A tryptophan, with its broad double ring and an NH that can donate a hydrogen bond, sits on one strand of our target, an HTH LytTR-type domain-containing protein from the Terrabacteria group. The binder is a 90-residue helical minibinder, and each trial makes substitutions in the incumbent, the best design so far. All structures and outcomes here come from a structure prediction model rather than from measurement, so real binding may differ.

The target sequence: MNQRSYSMSFKLKFIHDETVEETEVIIRAKEQTEEINKILELLGGEKLSCQLLSDEQIIDMNDIIILSKSGRFISIKTINGQYVLSEPLYQVETKLNPTWFVKISQSEIVNLKYVKEWSFEGGGIIKIKMINGIKSYTSRRYTKHIKEILRGGKPLK

The starting binder: SAREELRRRERDAFVVFAVRLVLFYAIEYEEWRKNRAEAEAAREERVRELRRLRREIRRRLENDRGAPAEYAERLRELLRRIDELLEAFQ

Modelled complex:
């Protein structure tokens, strides 16, 4: 079954210029499309990826230790305090830096920056201890998934 | 300052990278322990990669005198974990 495929192609040029103090990226386009906005986000994303915007709150992702489902709400524990958000966990998950944040069960996402220790509990379950003393457990279903995420596409032997 | 923030971000990125790698191999070792009849072929690559990370952690501990004490302690804990894995993979 053939499907329509759309791709936006960009003409790329590298210009060697010893006079610049910082590397510049210039996008020349007839209009600023959503696809261009995503590119701009990636190029300047260090700052955007450091902030979670949810329920009109701005939370510094660098401070987030763990996100947990709590009934209809999400508890977000940070080094400076705690937030409660009304957004579903799966929706917040799409906003998180996937290099730092790993979902360990249906109800919890941990920031690897703050993992202090771990131990294997049997049955494929990993106990993960965060620097603030919080202990979380992977679900059996997620442990294999976690392994693949941790390596990020490394070729297997 | 901007330079101090950049250094902090680089340290954080390295900690995350190291945790990902050490935790990945800890899970792999646990799987190997349960299924000993399976692939020994990748053992040498695992050991080499862990030794490379160990060298880099030691280098950072020696060369980053201004780092926060908690950063250094977390790197030392990772060293202990790496040494445990290296002994286990013998």
């Amino acid at each position: 079954m053939n499907q329509r495929s759309y791709s936006m192609s960009f003409k790329l040029k590298f210009i060697h210029d010893e006079t610049v103090e910082e590397t510049e990226v210039i996008i020349r386009a007839k209009e600023q499309t959503e696809e261009i906005n995503k590119i701009l986000e990636l190029l300047g994303g260090e700052k955007l990826s450091c902030q979670l915007l949810s329920d009109e709150q701005i939370i510094d992702m660098n401070d987030i230790i763990i996100l947990s489902k709590s009934g209809r709400f999400i508890s977000i524990k940070t080094i400076n305090g705690q937030y409660v958000l009304s957004e579903p966990l799966y929706q917040v998950e799409t906003k998180l830096n996937p290099t730092w944040f790993v979902k360990i069960s249906q109800s919890e996402i941990v920031n690897l920056k703050y993992v202090k220790e771990w131990s294997f509990e049997g049955g494929g379950i990993i106990k993960i201890k965060m620097i603030n003393g919080i202990k979380s457990y992977t679900s059996r279903r997620y442990t294999k998934h976690i392994k693949e995420i941790l390596r990020g596409g490394k070729p297997l032997k | 300052s901007a330079r101090e923030e950049l250094r902090r971000r680089e340290r954080d990125a390295f900690v995350v990278f190291a945790v990902r790698l050490v935790l990945f191999y800890a899970i792999e070792y646990e799987e190997w322990r349960k299924n000993r009849a399976e692939a020994e072929a990748a053992r040498e690559e695992r050991v080499r990669e862990l030794r490379r990370l160990r060298r880099e952690i030691r280098r950072r501990l020696e060369n980053d005198r201004g780092a926060p004490a908690e950063y250094a302690e977390r790197l030392r804990e990772l060293l202990r974990r790496i040494d445990e894995l290296l002994e286990a993979f013998q």

What does I27E/E31W do to the binder's first helix? The starting design has no dependable placement on the target, so neither old residue has contacts we can assign. Predicted binding is reduced. The variant, with its relocated acid and new aromatic ring, is not reliably placed either, which leaves the cause open.

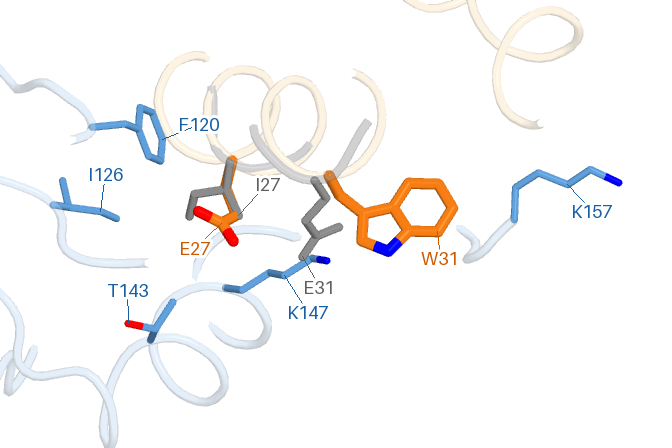
I27E/E31W near target Phe120, Ile126 and Lys147, with the old binder laid onto the new pose, old side chains gray, new ones orange and target residues blue. In every panel, a dashed line is a polar contact in that particular model; the text follows the consensus of the predictions, so the two can differ.

How does F24R/E30G/R81F fare? It trades a ring for a charge and removes an acid in helix 1, and trades a charge for a ring in helix 3. The set is predicted to be tolerated, but it brings neither a gain nor a settled binding mode, so the starting design stays.

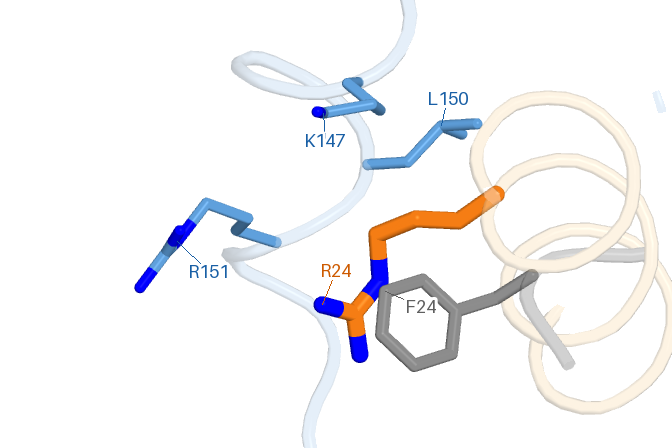
F24R beside target Lys147, Leu150 and Arg151.

What about V16L/R20I/L23G, along one side of helix 1? The old residues again have no assignable partners, and the modelled interaction gets weaker. Glycine tends to destabilize helices, which may contribute, but there is no trustworthy interface to check this against.

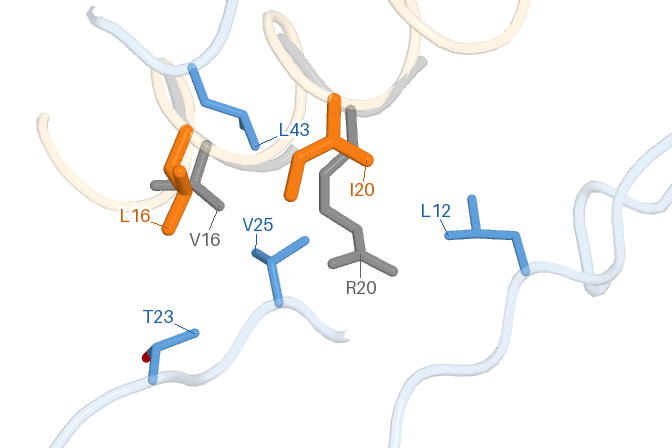
V16L and R20I with target Leu12, Thr23, Val25 and Leu43, the old binder laid onto the new pose.

Does D12K/L21R/L23V change the picture? It makes helix 1 more positive and shortens a leucine, and it is predicted to be damaging. Valine suits helices less well than leucine does, though with the placement still uncertain, no single substitution can be blamed.

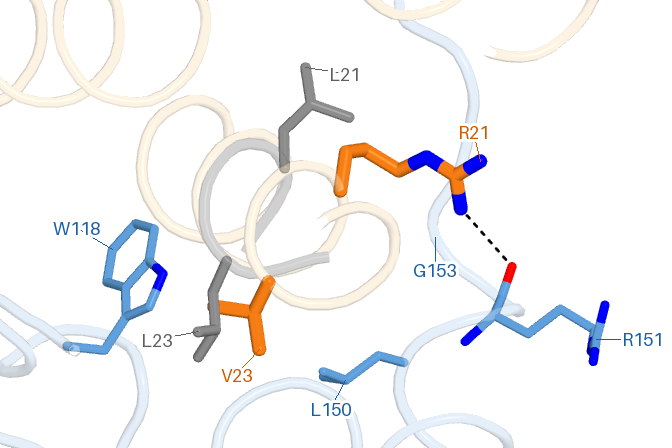
L21R and L23V with target Trp118, Leu150 and Arg151.

What happens with R20I/F24R/E31D, which moves an arginine one turn along helix 1 and shortens an acid? Predicted binding falls below that of the starting design. Neither version has dependable contacts that could explain the difference.

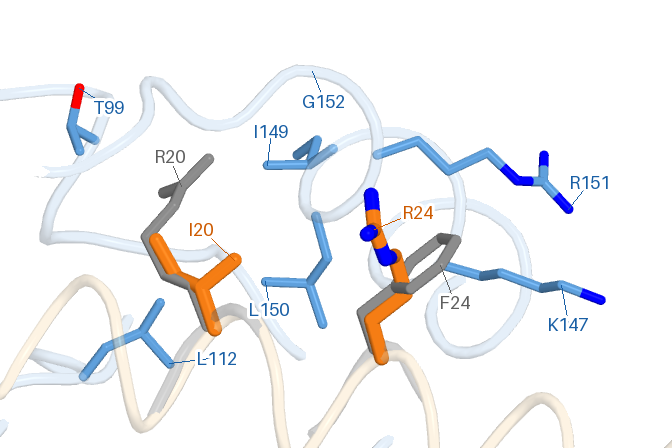
R20I and F24R with target Thr99, Leu112, Lys147 and Leu150.

And Y25H/E30D, which puts a smaller ring and a shorter acid into the same helix? Predicted binding is essentially unchanged. The binder's position remains unresolved, and the starting design is still the incumbent.

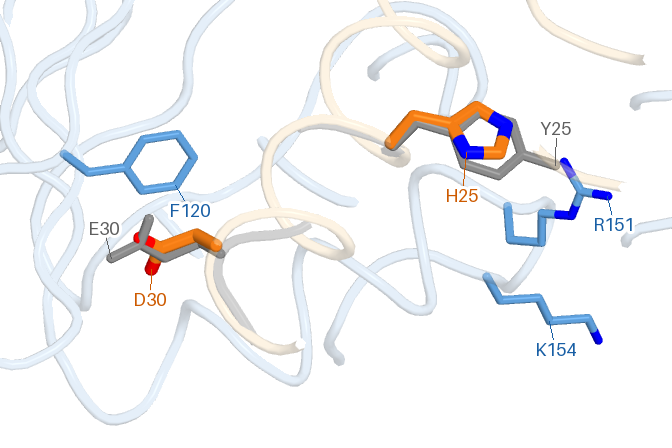
Y25H/E30D with target Phe120, Arg151 and Lys154.

What comes of D12E/V22T/I27L? At helix 1 positions with no assignable contacts so far, it lengthens an acid, swaps a methyl for a hydroxyl and moves the branch of a hydrophobic side chain. Predicted binding is improved, and this becomes the incumbent.

The binder now has a well-defined place on the target. Its Glu12 forms a salt bridge with target Lys113, its Thr22 lies against target Trp118 and hydrogen-bonds to it, and its Leu27 nestles against Thr143, Ile146 and Lys147 on a target helix. Longer reach, a new polar partner and a better hydrophobic fit are all plausible contributors, but they arrive together and cannot be separated.

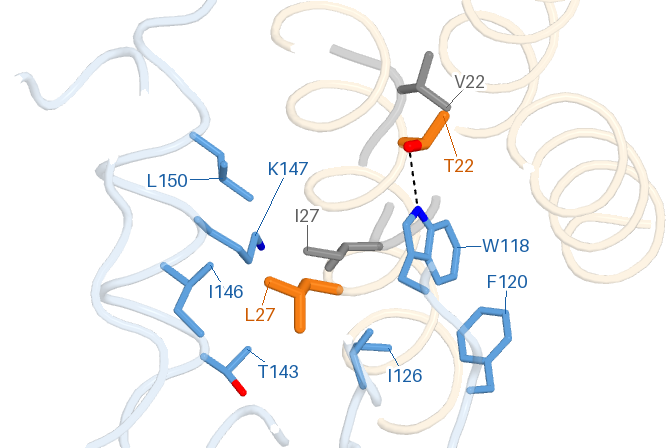
V22T and I27L with target Trp118, Thr143, Ile146 and Lys147.

How does this interface take A26E/E28Q? In helix 1, Ala26 sits against target Trp118 and Phe120, while Glu28 makes a salt bridge with target Lys147. The modelled interaction gets weaker, and the binder's placement becomes uncertain again. A carboxylate is probably unwelcome against those aromatic rings, and neutral glutamine cannot keep the ion pair.

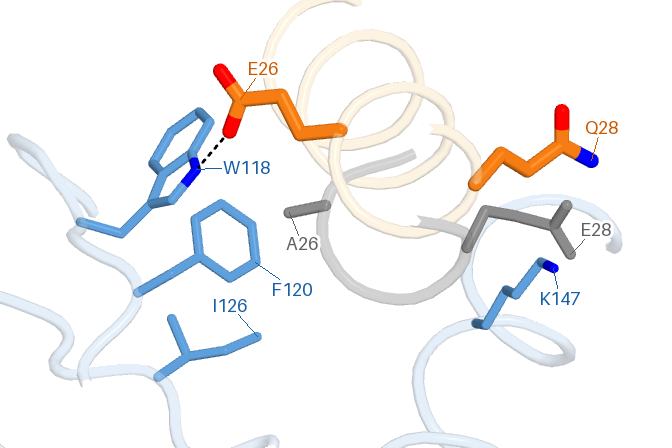
A26E/E28Q with target Trp118, Phe120 and Lys147.

What is the effect of T22A/L23A? Binder Thr22 and Leu23 both rest on target Trp118, with the threonine supplying a hydrogen bond. Predicted binding is sharply reduced, and no reliable arrangement remains. Alanine has neither the hydroxyl nor the bulk, which suggests that covering this tryptophan matters, although each position's share is unknown.

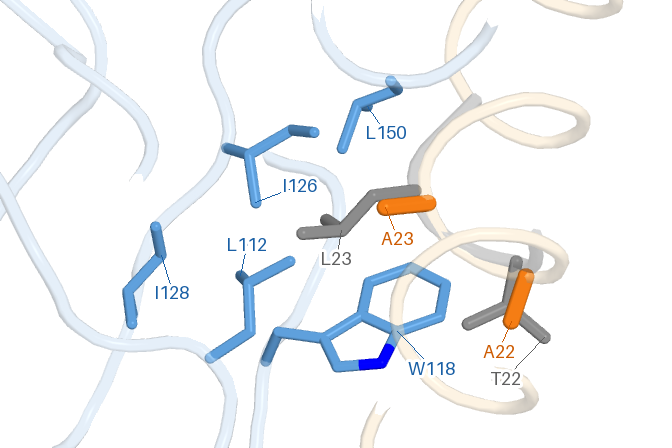
T22A/L23A with target Leu112, Trp118, Ile126 and Leu150.

What about R33Y/R74E, away from helix 1? Binder Arg33, in a loop, only grazes target Gly124, whereas Arg74 in helix 3 hydrogen-bonds to the backbone of target Lys113 and Val115. The pair is predicted to be highly damaging, and the complex loses its definition. Position 74 is the likelier cause, since glutamate cannot donate hydrogen bonds to backbone carbonyls as arginine can, but it is not tested alone.

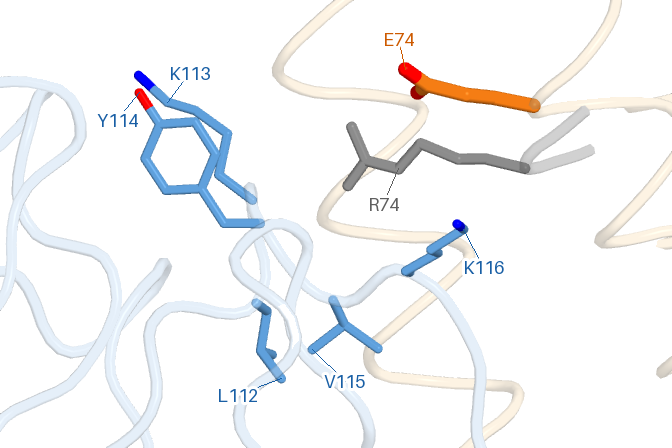
R74E beside the target stretch from Leu112 to Lys116.

Where does V19F/R52A/F89E lead? Binder Val19 in helix 1 touches target Leu112 and Val115, while Arg52 in helix 2 and Phe89 in helix 3 make no consistent contact. The set is predicted to be tolerated, with no real gain, and is not carried forward. Phe19 spreads across the target from Val115 to Trp118, and the other new residues stay off the interface. A wider footprint evidently does not guarantee a better prediction.

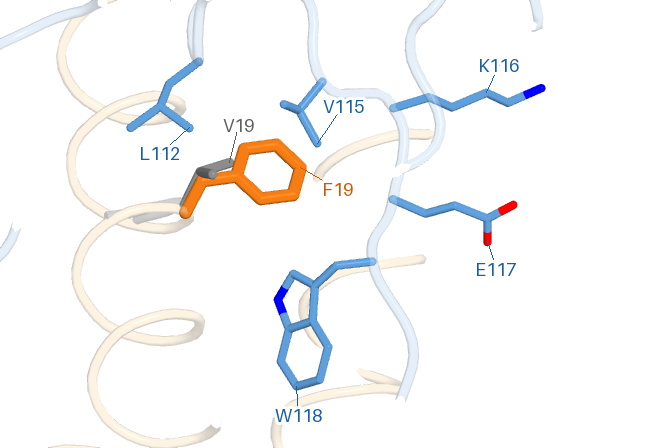
V19F with target Leu112, Val115, Lys116, Glu117 and Trp118.

What if the combination is V19F/E38Y/F89E? Binder Val19 again starts against target Leu112 and Val115, but Arg52 stays, and the helix 2 substitution falls on Glu38, which has no lasting target partner. The modelled interaction gets much stronger, and all three substitutions enter the incumbent.

Phe19 lies on target Val115, Glu117 and Trp118, while Tyr38 and Glu89 make no regular contact. Elsewhere, binder Leu27 gains target Ile126, and binder Glu31 stops packing against target Lys147. It is tempting to credit the phenylalanine, yet the previous trial has it too. The difference lies in gaining Tyr38, keeping Arg52 or both, perhaps through an effect on the binder's own fold that the target contacts do not reveal.

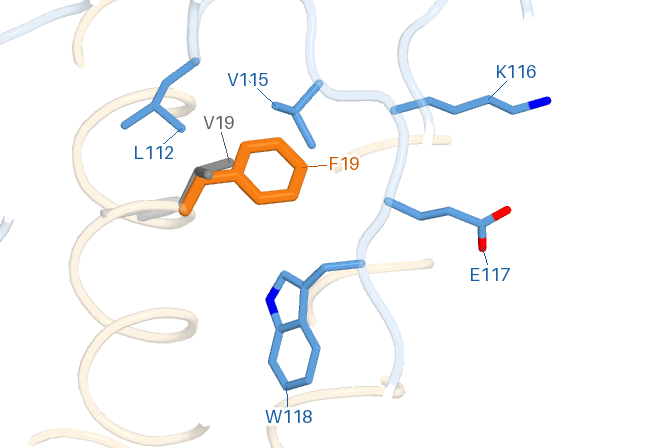
V19F, here in the Tyr38 variant, with target Leu112 and Val115 through Trp118.

How does the design respond to F24A/L27P/R81E? Binder Phe24 leans on target Lys147, Leu150 and Arg151, and Leu27 on target Ile126, Thr143, Ile146 and Lys147. From helix 3, Arg81 meets target Trp118. Predicted binding drops steeply, and the variant cannot be placed with confidence. There are several likely reasons: alanine removes a broad hydrophobic surface, proline disrupts helical hydrogen bonding, and glutamate is a poorer partner for an aromatic ring than arginine.

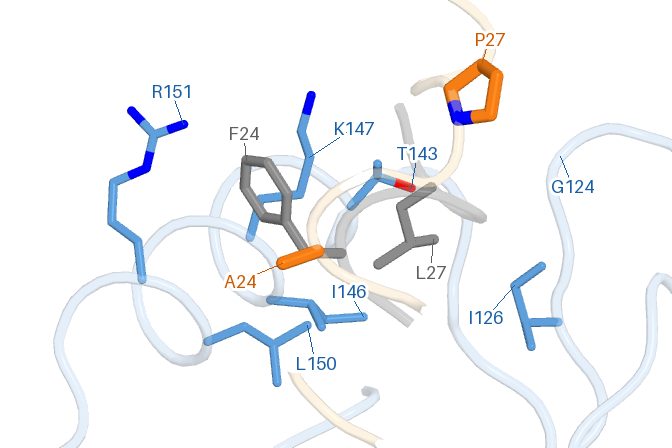
F24A and L27P with target Ile126, Ile146, Lys147 and Leu150, the variant laid onto the earlier design's pose.

What does R20K/Y29L/E30D do, given that it preserves every charge in helix 1? Binder Arg20 hydrogen-bonds to the backbone of target Pro98, Thr99, Ile149 and Leu150, linking a loop to a helix. Tyr29 and Glu30 touch target Phe120, and Glu30 also reaches target Gly124. The result is a large reduction in predicted binding.

Of those backbone bonds, Lys20 keeps only the one to Thr99. Leu29 loses steady contact, Asp30 retains only Phe120, and binder Thr22 loses its hydrogen bond to target Trp118. Lysine's single amino group probably cannot replace arginine's wide guanidinium, though the other substitutions may share the cost.

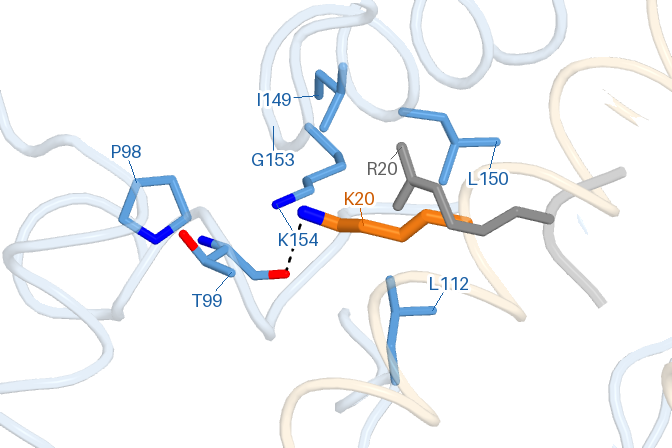
R20K with target Pro98, Thr99, Leu112, Ile149 and Leu150.

What follows from A26W/E31T? The binder's small Ala26 sits against target Trp118 and Phe120, and its Glu31 forms a salt bridge with target Lys147. This pair is predicted to be damaging. Trp26 touches Phe120 but not Trp118, and Thr31 offers Lys147 a hydrogen bond in place of the ion pair. Binder Thr22 again loses its bond to Trp118, and binder Arg8 comes close to the similarly charged target Lys113. The bulky ring may be nudging helix 1 out of position.

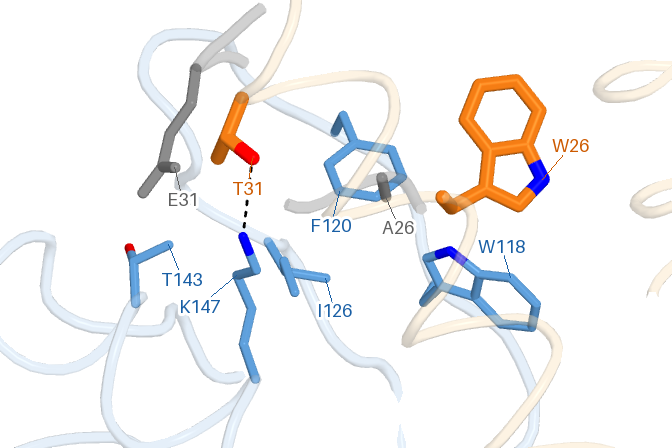
A26W/E31T with target Trp118, Phe120 and Lys147.

How does A13E/A88L compare? Neither binder alanine, one in helix 1 and the other in helix 3, has a consistent target contact. The pair is predicted to be advantageous and joins the incumbent. Leu88 now reaches target Phe120, while Glu13 has no steady partner. Extra hydrophobic cover for that ring is the simplest explanation, although an indirect contribution from Glu13 is possible.

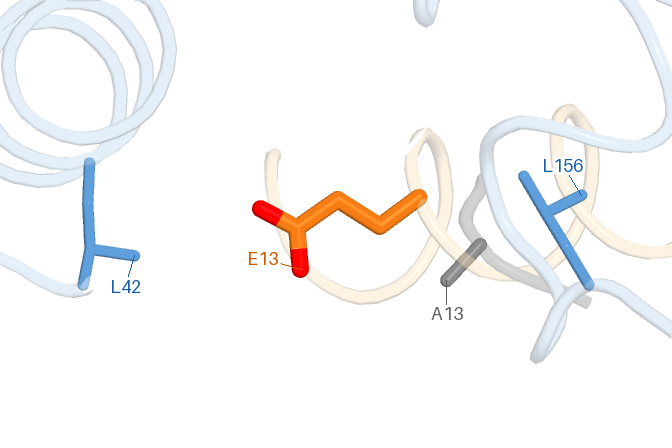
A13E with target Leu42 and Leu156.

The best design overall carries D12E/A13E/V19F/V22T/I27L/E38Y/A88L/F89E. Its predicted binding is greatly improved over the start, and its interface is modelled with confidence.

Its sequence: SAREELRRREREEFVVFAFRLTLFYALEYEEWRKNRAYAEAAREERVRELRRLRREIRRRLENDRGAPAEYAERLRELLRRIDELLELEQ

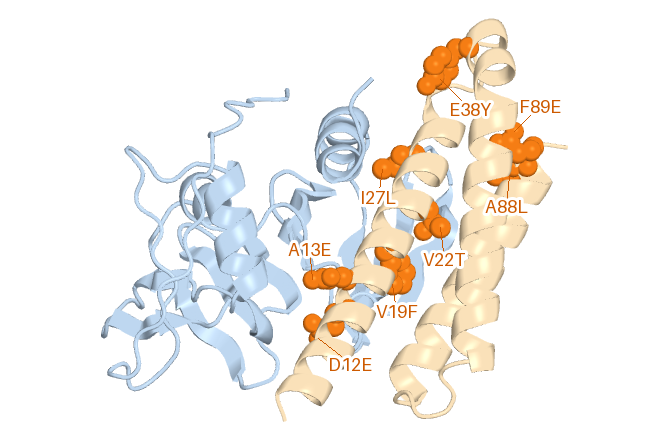
The whole final complex, with the target pale blue, the binder pale orange and the side chains that differ from the start as orange spheres.

Against this target, the predictions favor a binder that surrounds Trp118 and Phe120 from two helices. Binder helix 1 brings an aromatic ring at position 19, a small hydrogen-bonding threonine at 22, a leucine at 23 and a compact alanine at 26, while helix 3 adds Arg81, Leu85 and Leu88. Alongside, the target helix around Ile146 and Leu150 suits substantial hydrophobic side chains, supplied by binder Phe24 and Leu27.

Around that core, the favored design uses arginines at binder positions 20 and 74 to hydrogen-bond to the target's backbone. Glutamates pair with the target's lysines, position 12 with Lys113 and positions 28 and 31 with Lys147.

Because the substitutions come in groups, the preferences at single positions remain inferences. With that caveat, the predictions argue against trimming positions 22 to 24 to alanine, putting charge or bulk at 26, placing proline in the contact helix, neutralizing the acids that face Lys147, or replacing the interface arginines, even with lysine at position 20.